Student: The target is a nitroreductase family protein from Peptoniphilus, possibly just one domain of it, and the binder is an 84-residue minibinder.
Target sequence: MEINNFETLENYGVFDVFSSVRYAPSHKNFQPWRFVLKGSEVHAYMVKSDEDSRSLIDMGVILFYMEEMLKTMGIEKKWTIDLKDDGKYYYIGSFTL
Starting binder sequence: SSEEDLKFILRLVAAAASPNFPRSEKFDYIREQAKKYKKEEFGDKTKEEIAEEIREIFKKNGLEHLAEDFIEAFFELNPFFKFQ

A model of the two together, with the target as the first chain:
């Protein structure tokens, strides 16, 4: 299912932050995070598995990473968190660029 | 609010995970911000107090079934929290 350009976000290389997300540590290198750029909004999702508790740890790490990296670019943005079960994924939250 | 509670938990996780960040200029900066957040928000809380806060937040958000495994994983990442 295409959730509003997961692949497009990766392919566009919108920020150095997004291009470096793939190198952030995660449990078993599962990298459960997925980001979608829709207009000027970035949406964060978590891939479901039999280790969702560990993936939530990884999500906390990556969201903090992104907020702090954006700060180094002069962008003071905070995630709006809205955790929902969205079928194949958990939806986690968003921010506007 | 529920949004603020969940945001608190996710940031607490980032602070706990800071020792696991790879060594680089970017992650060194992130690690220092995480240490500051940990000191500012959790400096005098016990392990038991933090666990209970996590349970309540997970319960409020329909995630109670994940809470104990999350708490276990969280404290595996951060040996620096101490009981009082």
């Amino acid at each position: 299912m295409e959730i509003n350009n997961f692949e497009t976000l990766e392919n566009y290389g919108v920020f150095d932050v997004f291009s470096s997300v793939r190198y952030a540590p995660s449990h078993k290198n599962f990298q459960p995070w997925r980001f979608v750029l829709k207009g000027s909004e970035v949406h964060a999702y978590m891939v479901k598995s039999d280790e969702d508790s560990r993936s939530l740890i990884d999500m906390g790490v990556i969201l903090f990473y992104m907020e702090e990296m954006l700060k180094t670019m002069g962008i003071e943005k905070k995630w709006t968190i809205d955790l929902k079960d969205d079928g194949k994924y958990y939806y986690i939250g968003s921010f506007t660029l | 609010s529920s949004e603020e509670d969940l945001k608190f938990i996710l940031r607490l996780v980032a602070a706990a995970a800071s020792p696991n960040f790879p060594r680089s200029e970017k992650f060194d900066y992130i690690r220092e911000q995480a240490k500051k957040y940990k000191k500012e928000e959790f400096g005098d809380k016990t392990k038991e107090e933090i666990a209970e806060e996590i349970r309540e937040i997970f319960k409020k958000n329909g995630l109670e079934h994940l809470a104990e495994d999350f708490i276990e994983a969280f404290f595996e990442l951060n040996p620096f929290f101490k009981f009082q």
Structures and outcomes alike are computed here, not measured, so real binding could turn out differently.
Trial 1 makes two mutations in the binder: leucine 6 to lysine and isoleucine 30 to asparagine. What do the old residues touch, and how does the variant fare?

Tutor: Leu6, on the binder's first helix, packs against the target's Ile81 and Leu83. Ile30, on the second helix, lies against the target's Phe64, Tyr65, Glu68 and Met69. The double mutant ranks lower than the starting design, which stays the best design so far. The model cannot place the variant reliably, so there are no new contacts to read. Probably a charged and a polar side chain are poor replacements for greasy ones among largely nonpolar neighbors, but the trial doesn't separate the two.

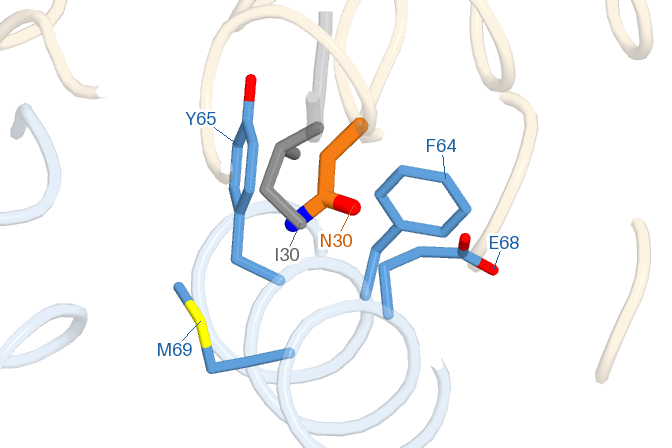
Close-up of isoleucine 30 to asparagine, with the old side chain in gray, the new one in orange and the target's Phe64, Tyr65, Glu68 and Met69 in blue. Here and below, any dashes link polar atoms that lie close in one sampled model; the description keeps to bonds found in a majority of the models.

Student: Trial 2 pairs alanine 34 to glutamate with histidine 65 to phenylalanine. Does it help?

Tutor: Ala34, on the second helix, rests on the target's Phe64, while His65, on the fourth, only grazes the target's Tyr90. The calculation disfavors the pair, and the starting design is kept. Again the pose is too uncertain to give new contacts. A likely problem is glutamate's charge and bulk where a small nonpolar residue met an aromatic ring, though phenylalanine 65 may share the blame.

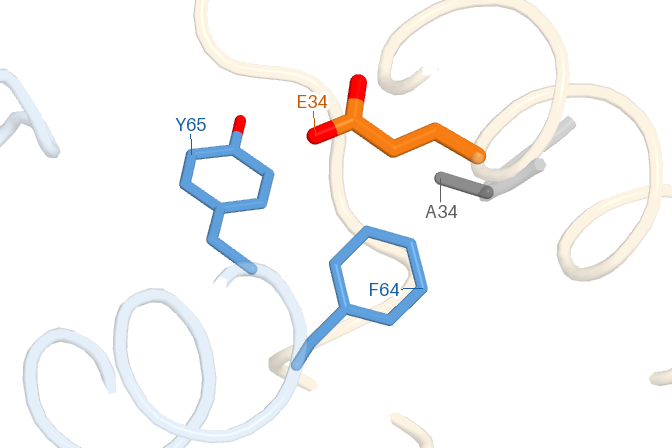
Close-up of alanine 34 to glutamate, with the target's Phe64 and Tyr65.

Student: Trial 3 tries alanine 34 to threonine, together with leucine 66 to arginine. The target has an aspartate near position 66, doesn't it?

Tutor: Yes. Leu66, on the fourth helix, packs on the target's Asp52, and its backbone hydrogen-bonds to Ser53. Ala34 still sits on Phe64. The variant is a poorer predicted binder, so the starting design remains the best. An arginine might be expected to pair with Asp52, but no reliable pose shows it doing so. Nor can the loss be assigned to either mutation.

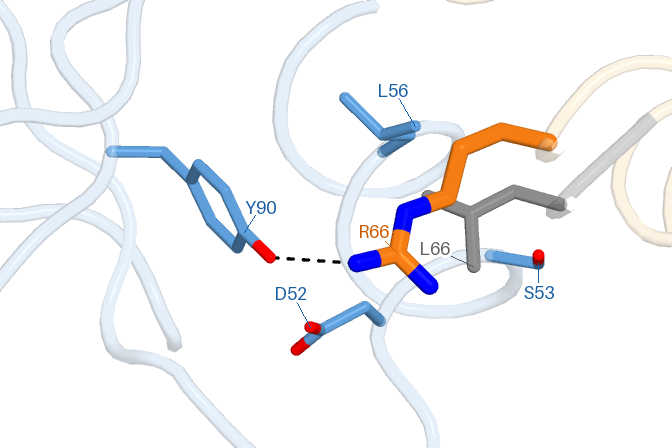
Close-up of leucine 66 to arginine, with the target's Asp52, Ser53, Leu56 and Tyr90.

Student: Trial 4 has a single mutation, tyrosine 29 to serine. What is at stake?

Tutor: Tyr29, on the second helix, lies against the target's Glu68 and Thr72. With serine there, the design ranks lower and is not carried forward. The new contacts can't be read with confidence. The simplest inference is size: serine is far too small to cover the surface that the tyrosine ring covers.

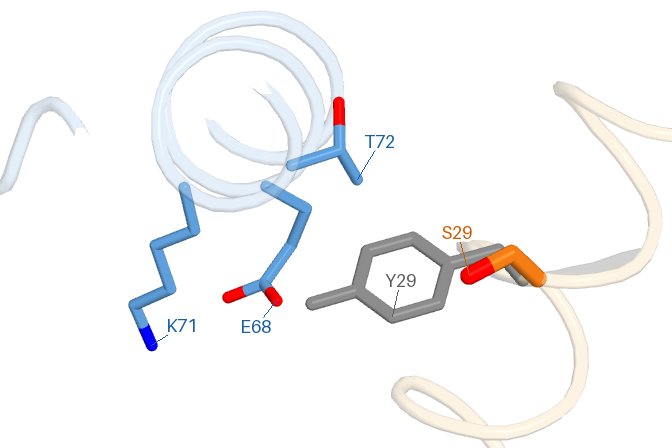
Close-up of tyrosine 29 to serine, with the target's Glu68, Lys71 and Thr72.

Student: In trial 5, alanine 17 to valine adds a little bulk near the end of the first helix. Does the target have a use for it?

Tutor: Ala17 makes only slight contact with the target's Val61. The calculation sees no real difference, and the starting design stays in place. Val17 does pack on Val61, but the binder's Pro22 loses its contact with the target's Pro25. Perhaps the gain and the loss offset each other.

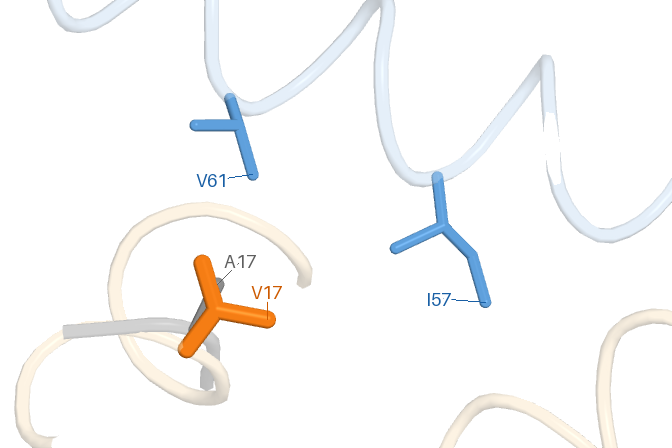
Close-up of alanine 17 to valine, with the target's Ile57 and Val61.

Student: Trial 6 changes glutamine 33 to valine. Is a nonpolar residue welcome there?

Tutor: Gln33, on the second helix, packs on the target's Glu68. Valine makes a poorer predicted binder, and the best design so far is unchanged. The variant has no dependable pose. Valine is shorter and cannot hydrogen-bond through its side chain, which probably suits a neighboring carboxylate badly.

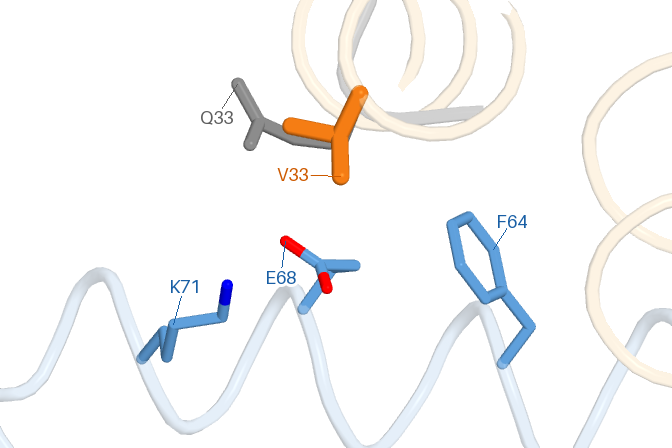
Glutamine 33 to valine, the variant laid onto the earlier design's pose, with the target's Phe64, Glu68 and Lys71.

Student: Trial 7 shortens two residues: leucine 10 to alanine and phenylalanine 70 to serine. What do they hold?

Tutor: Leu10, on the first helix, packs on the target's Gly60 and Ile81. Phe70, on the fourth, packs on Leu56 and Ile57. The double mutant ranks far lower, and the starting design is kept. No trustworthy contacts replace the old ones. Removing two large nonpolar side chains plausibly strips away much of the buried surface, but how the cost divides is unknown.

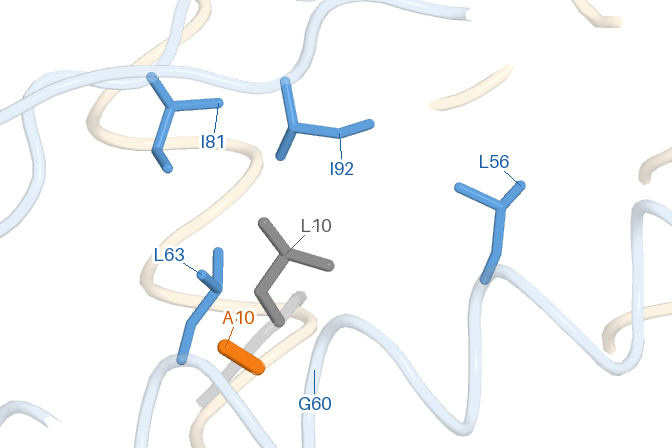
Leucine 10 to alanine, the variant laid onto the earlier design's pose, with the target's Leu56, Gly60, Leu63, Ile81 and Ile92.

Student: Trial 8 combines serine 18 to isoleucine with glutamate 52 to asparagine. Does either residue touch the target?

Tutor: Neither does steadily. Ser18 is at the end of the first helix and Glu52 is on the third. The calculation favors this variant, which becomes the best design so far. Ile18 now packs on the target's Val61 and Phe64, while Asn52 still has no steady contact. The new nonpolar contact is the likelier source of the gain, though the trial doesn't isolate it.

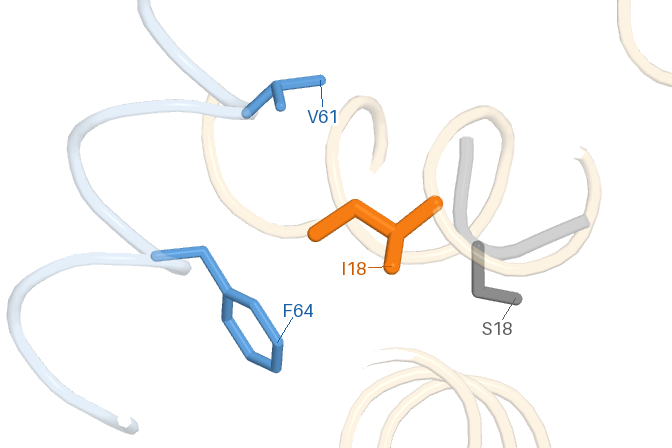
Close-up of serine 18 to isoleucine, with the target's Val61 and Phe64.

Student: Starting from that design, trial 9 makes three mutations: leucine 6 to phenylalanine, leucine 10 to asparagine and isoleucine 30 to asparagine. What happens?

Tutor: Leu6 packs on the target's Ile81 and Leu83, Leu10 on Gly60 and Ile81, and Ile30 on Phe64, Tyr65 and Glu68. The triple mutant is a much poorer predicted binder, so the trial 8 design stands. The model offers no reliable pose. Two asparagines replacing nonpolar residues may explain much of this; the part played by Phe6 can't be told.

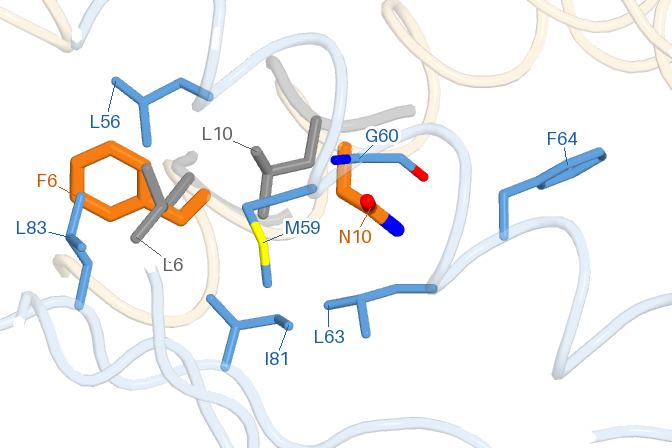
Close-up of leucine 6 to phenylalanine and leucine 10 to asparagine, with the target's Leu56, Met59, Gly60, Leu63, Phe64, Ile81 and Leu83.

Student: Trial 10 swaps isoleucine 18 to valine. Is the shorter side chain enough?

Tutor: Ile18 packs on the target's Val61 and Phe64. Valine ranks lower, and isoleucine is kept. Val18 has no steady contact with the target, perhaps because it is one carbon shorter. Contacts also disappear elsewhere: the binder's Glu3 and Lys7 leave the target's Ile81, and Phe27 leaves Pro25.

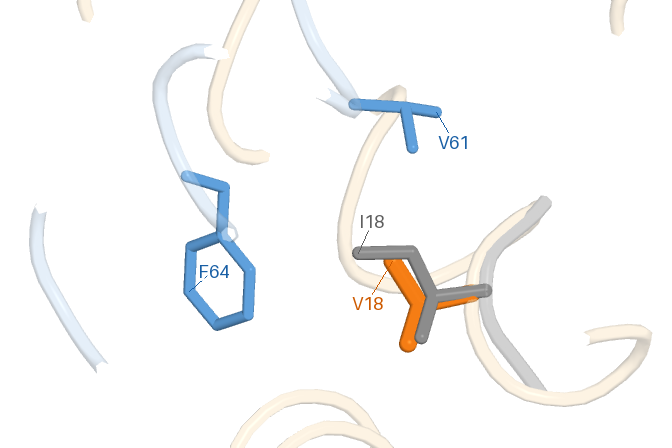
Close-up of isoleucine 18 to valine, with the target's Val61 and Phe64.

Student: Trial 11 makes a similar trim on the fourth helix, leucine 63 to valine. Same story?

Tutor: Leu63 packs on the target's Leu83. This time the variant ranks about level with the best design so far, which is retained. Val63 touches both Leu83 and Tyr90, yet Ile18 loses Val61 and Phe64, and Phe27 loses Pro25. Either nonpolar residue seems tolerable at 63.

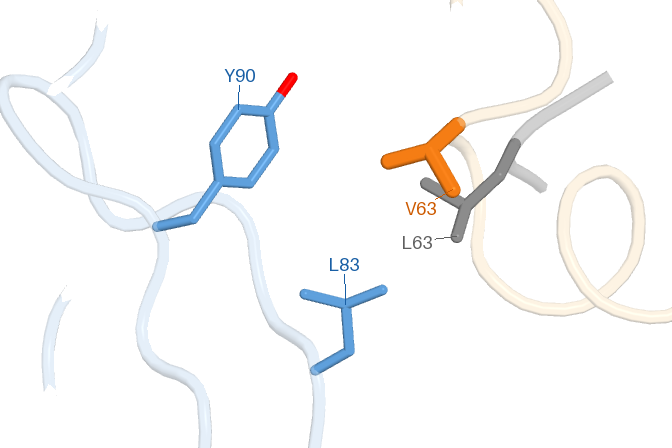
Close-up of leucine 63 to valine, with the target's Leu83 and Tyr90.

Student: Trial 12 combines isoleucine 18 to aspartate, phenylalanine 21 to glutamate and phenylalanine 74 to tyrosine. What are the old contacts?

Tutor: Ile18 packs on the target's Val61 and Phe64. Phe21, in the loop after the first helix, packs on Pro25, Val61 and Tyr65, and Phe74 just brushes Ile57. The calculation disfavors the trio, and the best design so far doesn't change. The whole pose shifts: Asp18 is left near Pro25, Glu21 near Tyr23, each with only slight contact, and Tyr74 is much as before. Two acids replacing nonpolar residues are the probable trouble, but their effects are not separated.

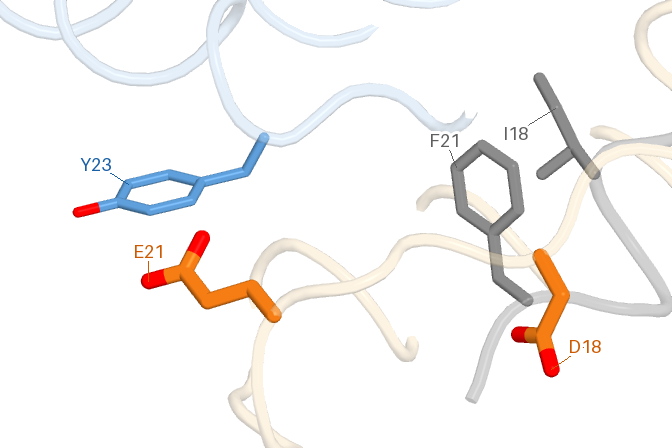
Phenylalanine 21 to glutamate and isoleucine 18 to aspartate, the old binder laid onto the new pose, with the target's Tyr23.

Student: Trial 13 uses bulky residues: glutamate 3 to tryptophan, valine 13 to methionine and isoleucine 30 to methionine. Do they gain contact?

Tutor: Glu3, just before the first helix, packs on the target's Thr80 and Ile81 and hydrogen-bonds to the backbone of Ile81. Val13 packs on Ile57, and Ile30 on Phe64, Tyr65 and Glu68. The variant ranks far lower and is dropped, although all three new residues do gain contacts. Trp3 adds Trp79, Met13 adds Leu56 and Gly60, and Met30 adds Met69. Some contacts of Lys7, Ile18 and Tyr29 are lost, but the contacts don't explain so large a drop.

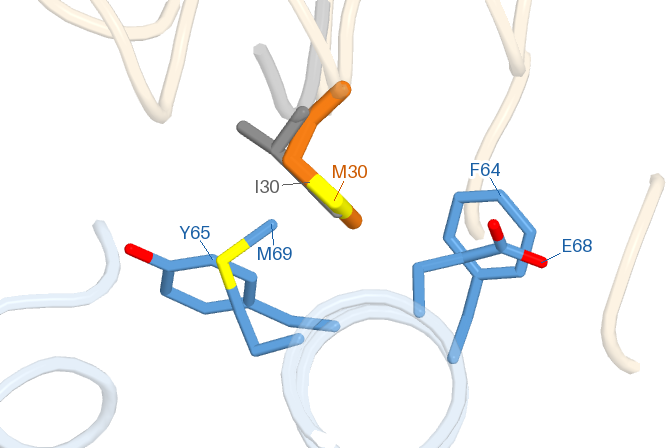
Close-up of isoleucine 30 to methionine, with the target's Phe64, Tyr65, Glu68 and Met69.

Student: Trial 14 is alanine 14 to serine, a tiny change. Can it matter?

Tutor: Ala14, on the first helix, packs on the target's Phe64. Serine is a poorer predicted binder, so alanine stays. Ser14 still packs on Phe64, while Lys7 loses Ile81 and Ile18 loses Val61. A polar hydroxyl may simply be unwelcome in this nonpolar spot.

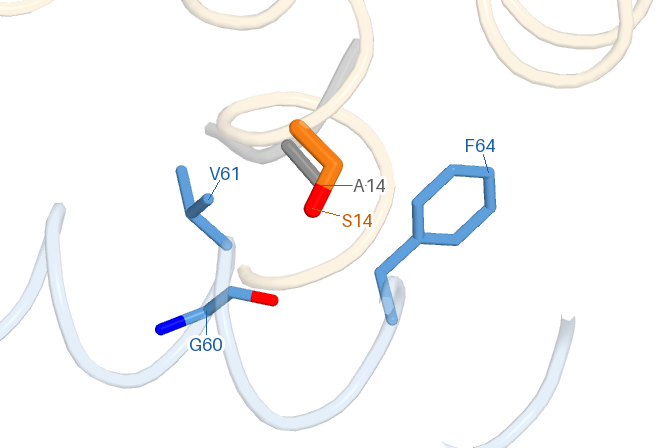
Close-up of alanine 14 to serine, with the target's Gly60, Val61 and Phe64.

Student: Trial 15 brings leucine 6 to methionine, phenylalanine 27 to methionine and isoleucine 30 to arginine. Two of those stay nonpolar. Is that enough?

Tutor: Leu6 packs on the target's Ile81 and Leu83, Phe27 on Pro25 and Tyr65, and Ile30 on Phe64, Tyr65 and Glu68. The triple mutant ranks far lower, leaving the trial 8 design in place. There is no reliable pose. Arginine's charge among Phe64 and Tyr65 is a reasonable suspect, even with Glu68 nearby, but the methionines can't be cleared.

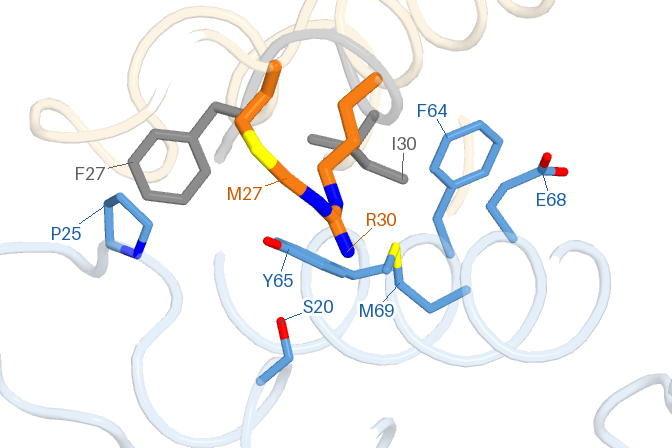
Isoleucine 30 to arginine and phenylalanine 27 to methionine, the variant laid onto the earlier design's pose, with the target's Ser20, Pro25, Phe64, Tyr65, Glu68 and Met69.

Student: Trial 16 tests position 3 alone, glutamate 3 to tyrosine. Can an aromatic ring replace the acid?

Tutor: Glu3 packs on the target's Thr80 and Ile81, and its side chain hydrogen-bonds to the backbone of Ile81. The calculation disfavors tyrosine, and Glu3 is kept. Tyr3 makes only slight contact with Trp79, and Lys7 loses Ile81. The lost hydrogen bond and packing probably account for the lower rank.

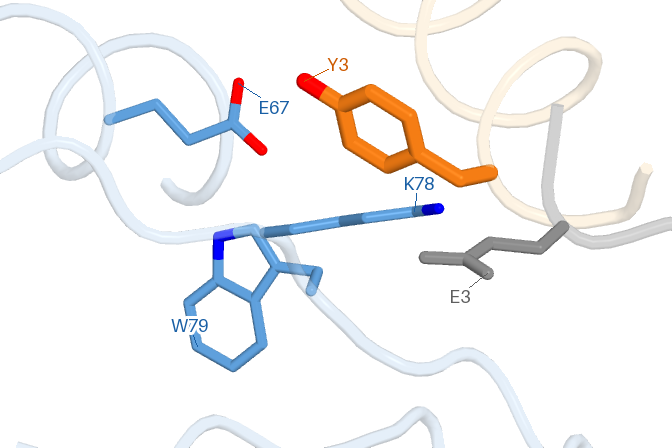
Glutamate 3 to tyrosine, the old binder laid onto the new pose, with the target's Glu67, Lys78 and Trp79.

Student: Trial 17 returns to position 14, with alanine 14 to glycine. What does removing the side chain do?

Tutor: Ala14 packs on the target's Phe64. Glycine ranks higher, and this variant becomes the best design so far. Gly14 itself has only slight contact with Ile57, Gly60 and Val61. The changes are around it: Lys7 forms a salt bridge with the target's Glu67 and packs on Trp79, while Leu10 trades Gly60 and Ile81 for Leu56. Perhaps the smaller residue lets the helix settle differently.

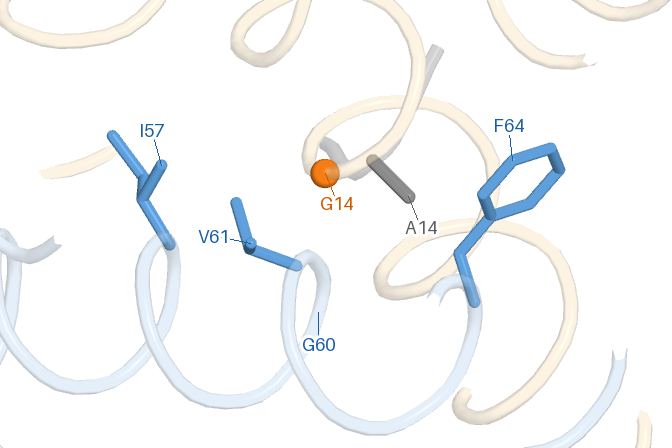
Close-up of alanine 14 to glycine, with the target's Ile57, Gly60, Val61 and Phe64.

Student: Building on Gly14, trial 18 makes glutamate 3 to asparagine, valine 13 to alanine and glutamine 33 to lysine. How do they do together?

Tutor: In this design Glu3 packs on the target's Ile81, Val13 on Ile57, and Gln33 on Phe64 and Glu68. The triple mutant is a better predicted binder and replaces the best design so far. Asn3 keeps Ile81 and adds a backbone-to-backbone hydrogen bond with it. Ala13 still packs on Ile57. Lys33 gives up Phe64 but gains Thr72 and a salt bridge with Glu68, a sensible match of opposite charges. Ser2 also reaches Thr80 and the backbone of Ile81. No one mutation can take the credit.

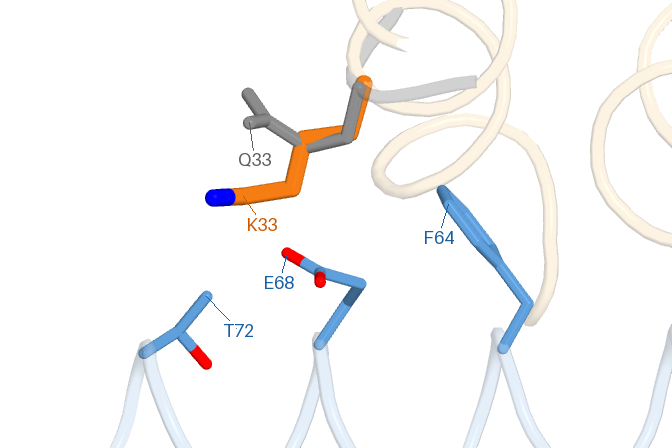
Close-up of glutamine 33 to lysine, with the target's Phe64, Glu68 and Thr72.

Student: Which design is best overall?

Tutor: The trial 18 variant, which ranks far above the starting design. It carries Asn3, Ala13, Gly14, Ile18, Lys33 and Asn52.
Best binder sequence: SSNEDLKFILRLAGAAAIPNFPRSEKFDYIREKAKKYKKEEFGDKTKEEIANEIREIFKKNGLEHLAEDFIEAFFELNPFFKFQ

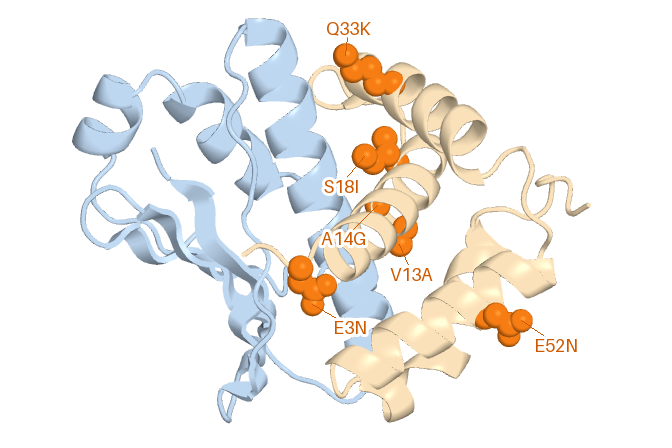
The whole final complex, with the target in pale blue, the binder in pale orange and the side chains that differ from the start as orange spheres.

Student: So what does this target want from a binder?

Tutor: The predictions favor a nonpolar core with polar contacts around it. Leu6, Leu10, Ile30 and Phe70 meet the target's greasy surface, and every variant that changes them ranks lower, though always with other mutations alongside. Ile30 deserves particular care, since even methionine there appears only in a much poorer variant. Position 18 wants isoleucine: valine alone falls short, and aspartate does no better in company. Position 63 accepts leucine or valine.

Position 14 wants to be very small and nonpolar, with glycine ahead of alanine and serine behind both. Ala34 is best left alone, as far as paired mutations can show. Tyr29 needs its bulk.

Near the target's Glu67 and Glu68, positive charge fits: Lys7, Arg11 and Lys33 all form salt bridges there in the final model, whereas valine at 33 is disfavored. At position 3, a residue that hydrogen-bonds with Ile81 looks better than a large aromatic one.

What to avoid, then, is polar or charged side chains in the nonpolar core, and the assumption that more contact means a better binder. Trial 13 gains contacts at all three mutated positions and still ranks far lower.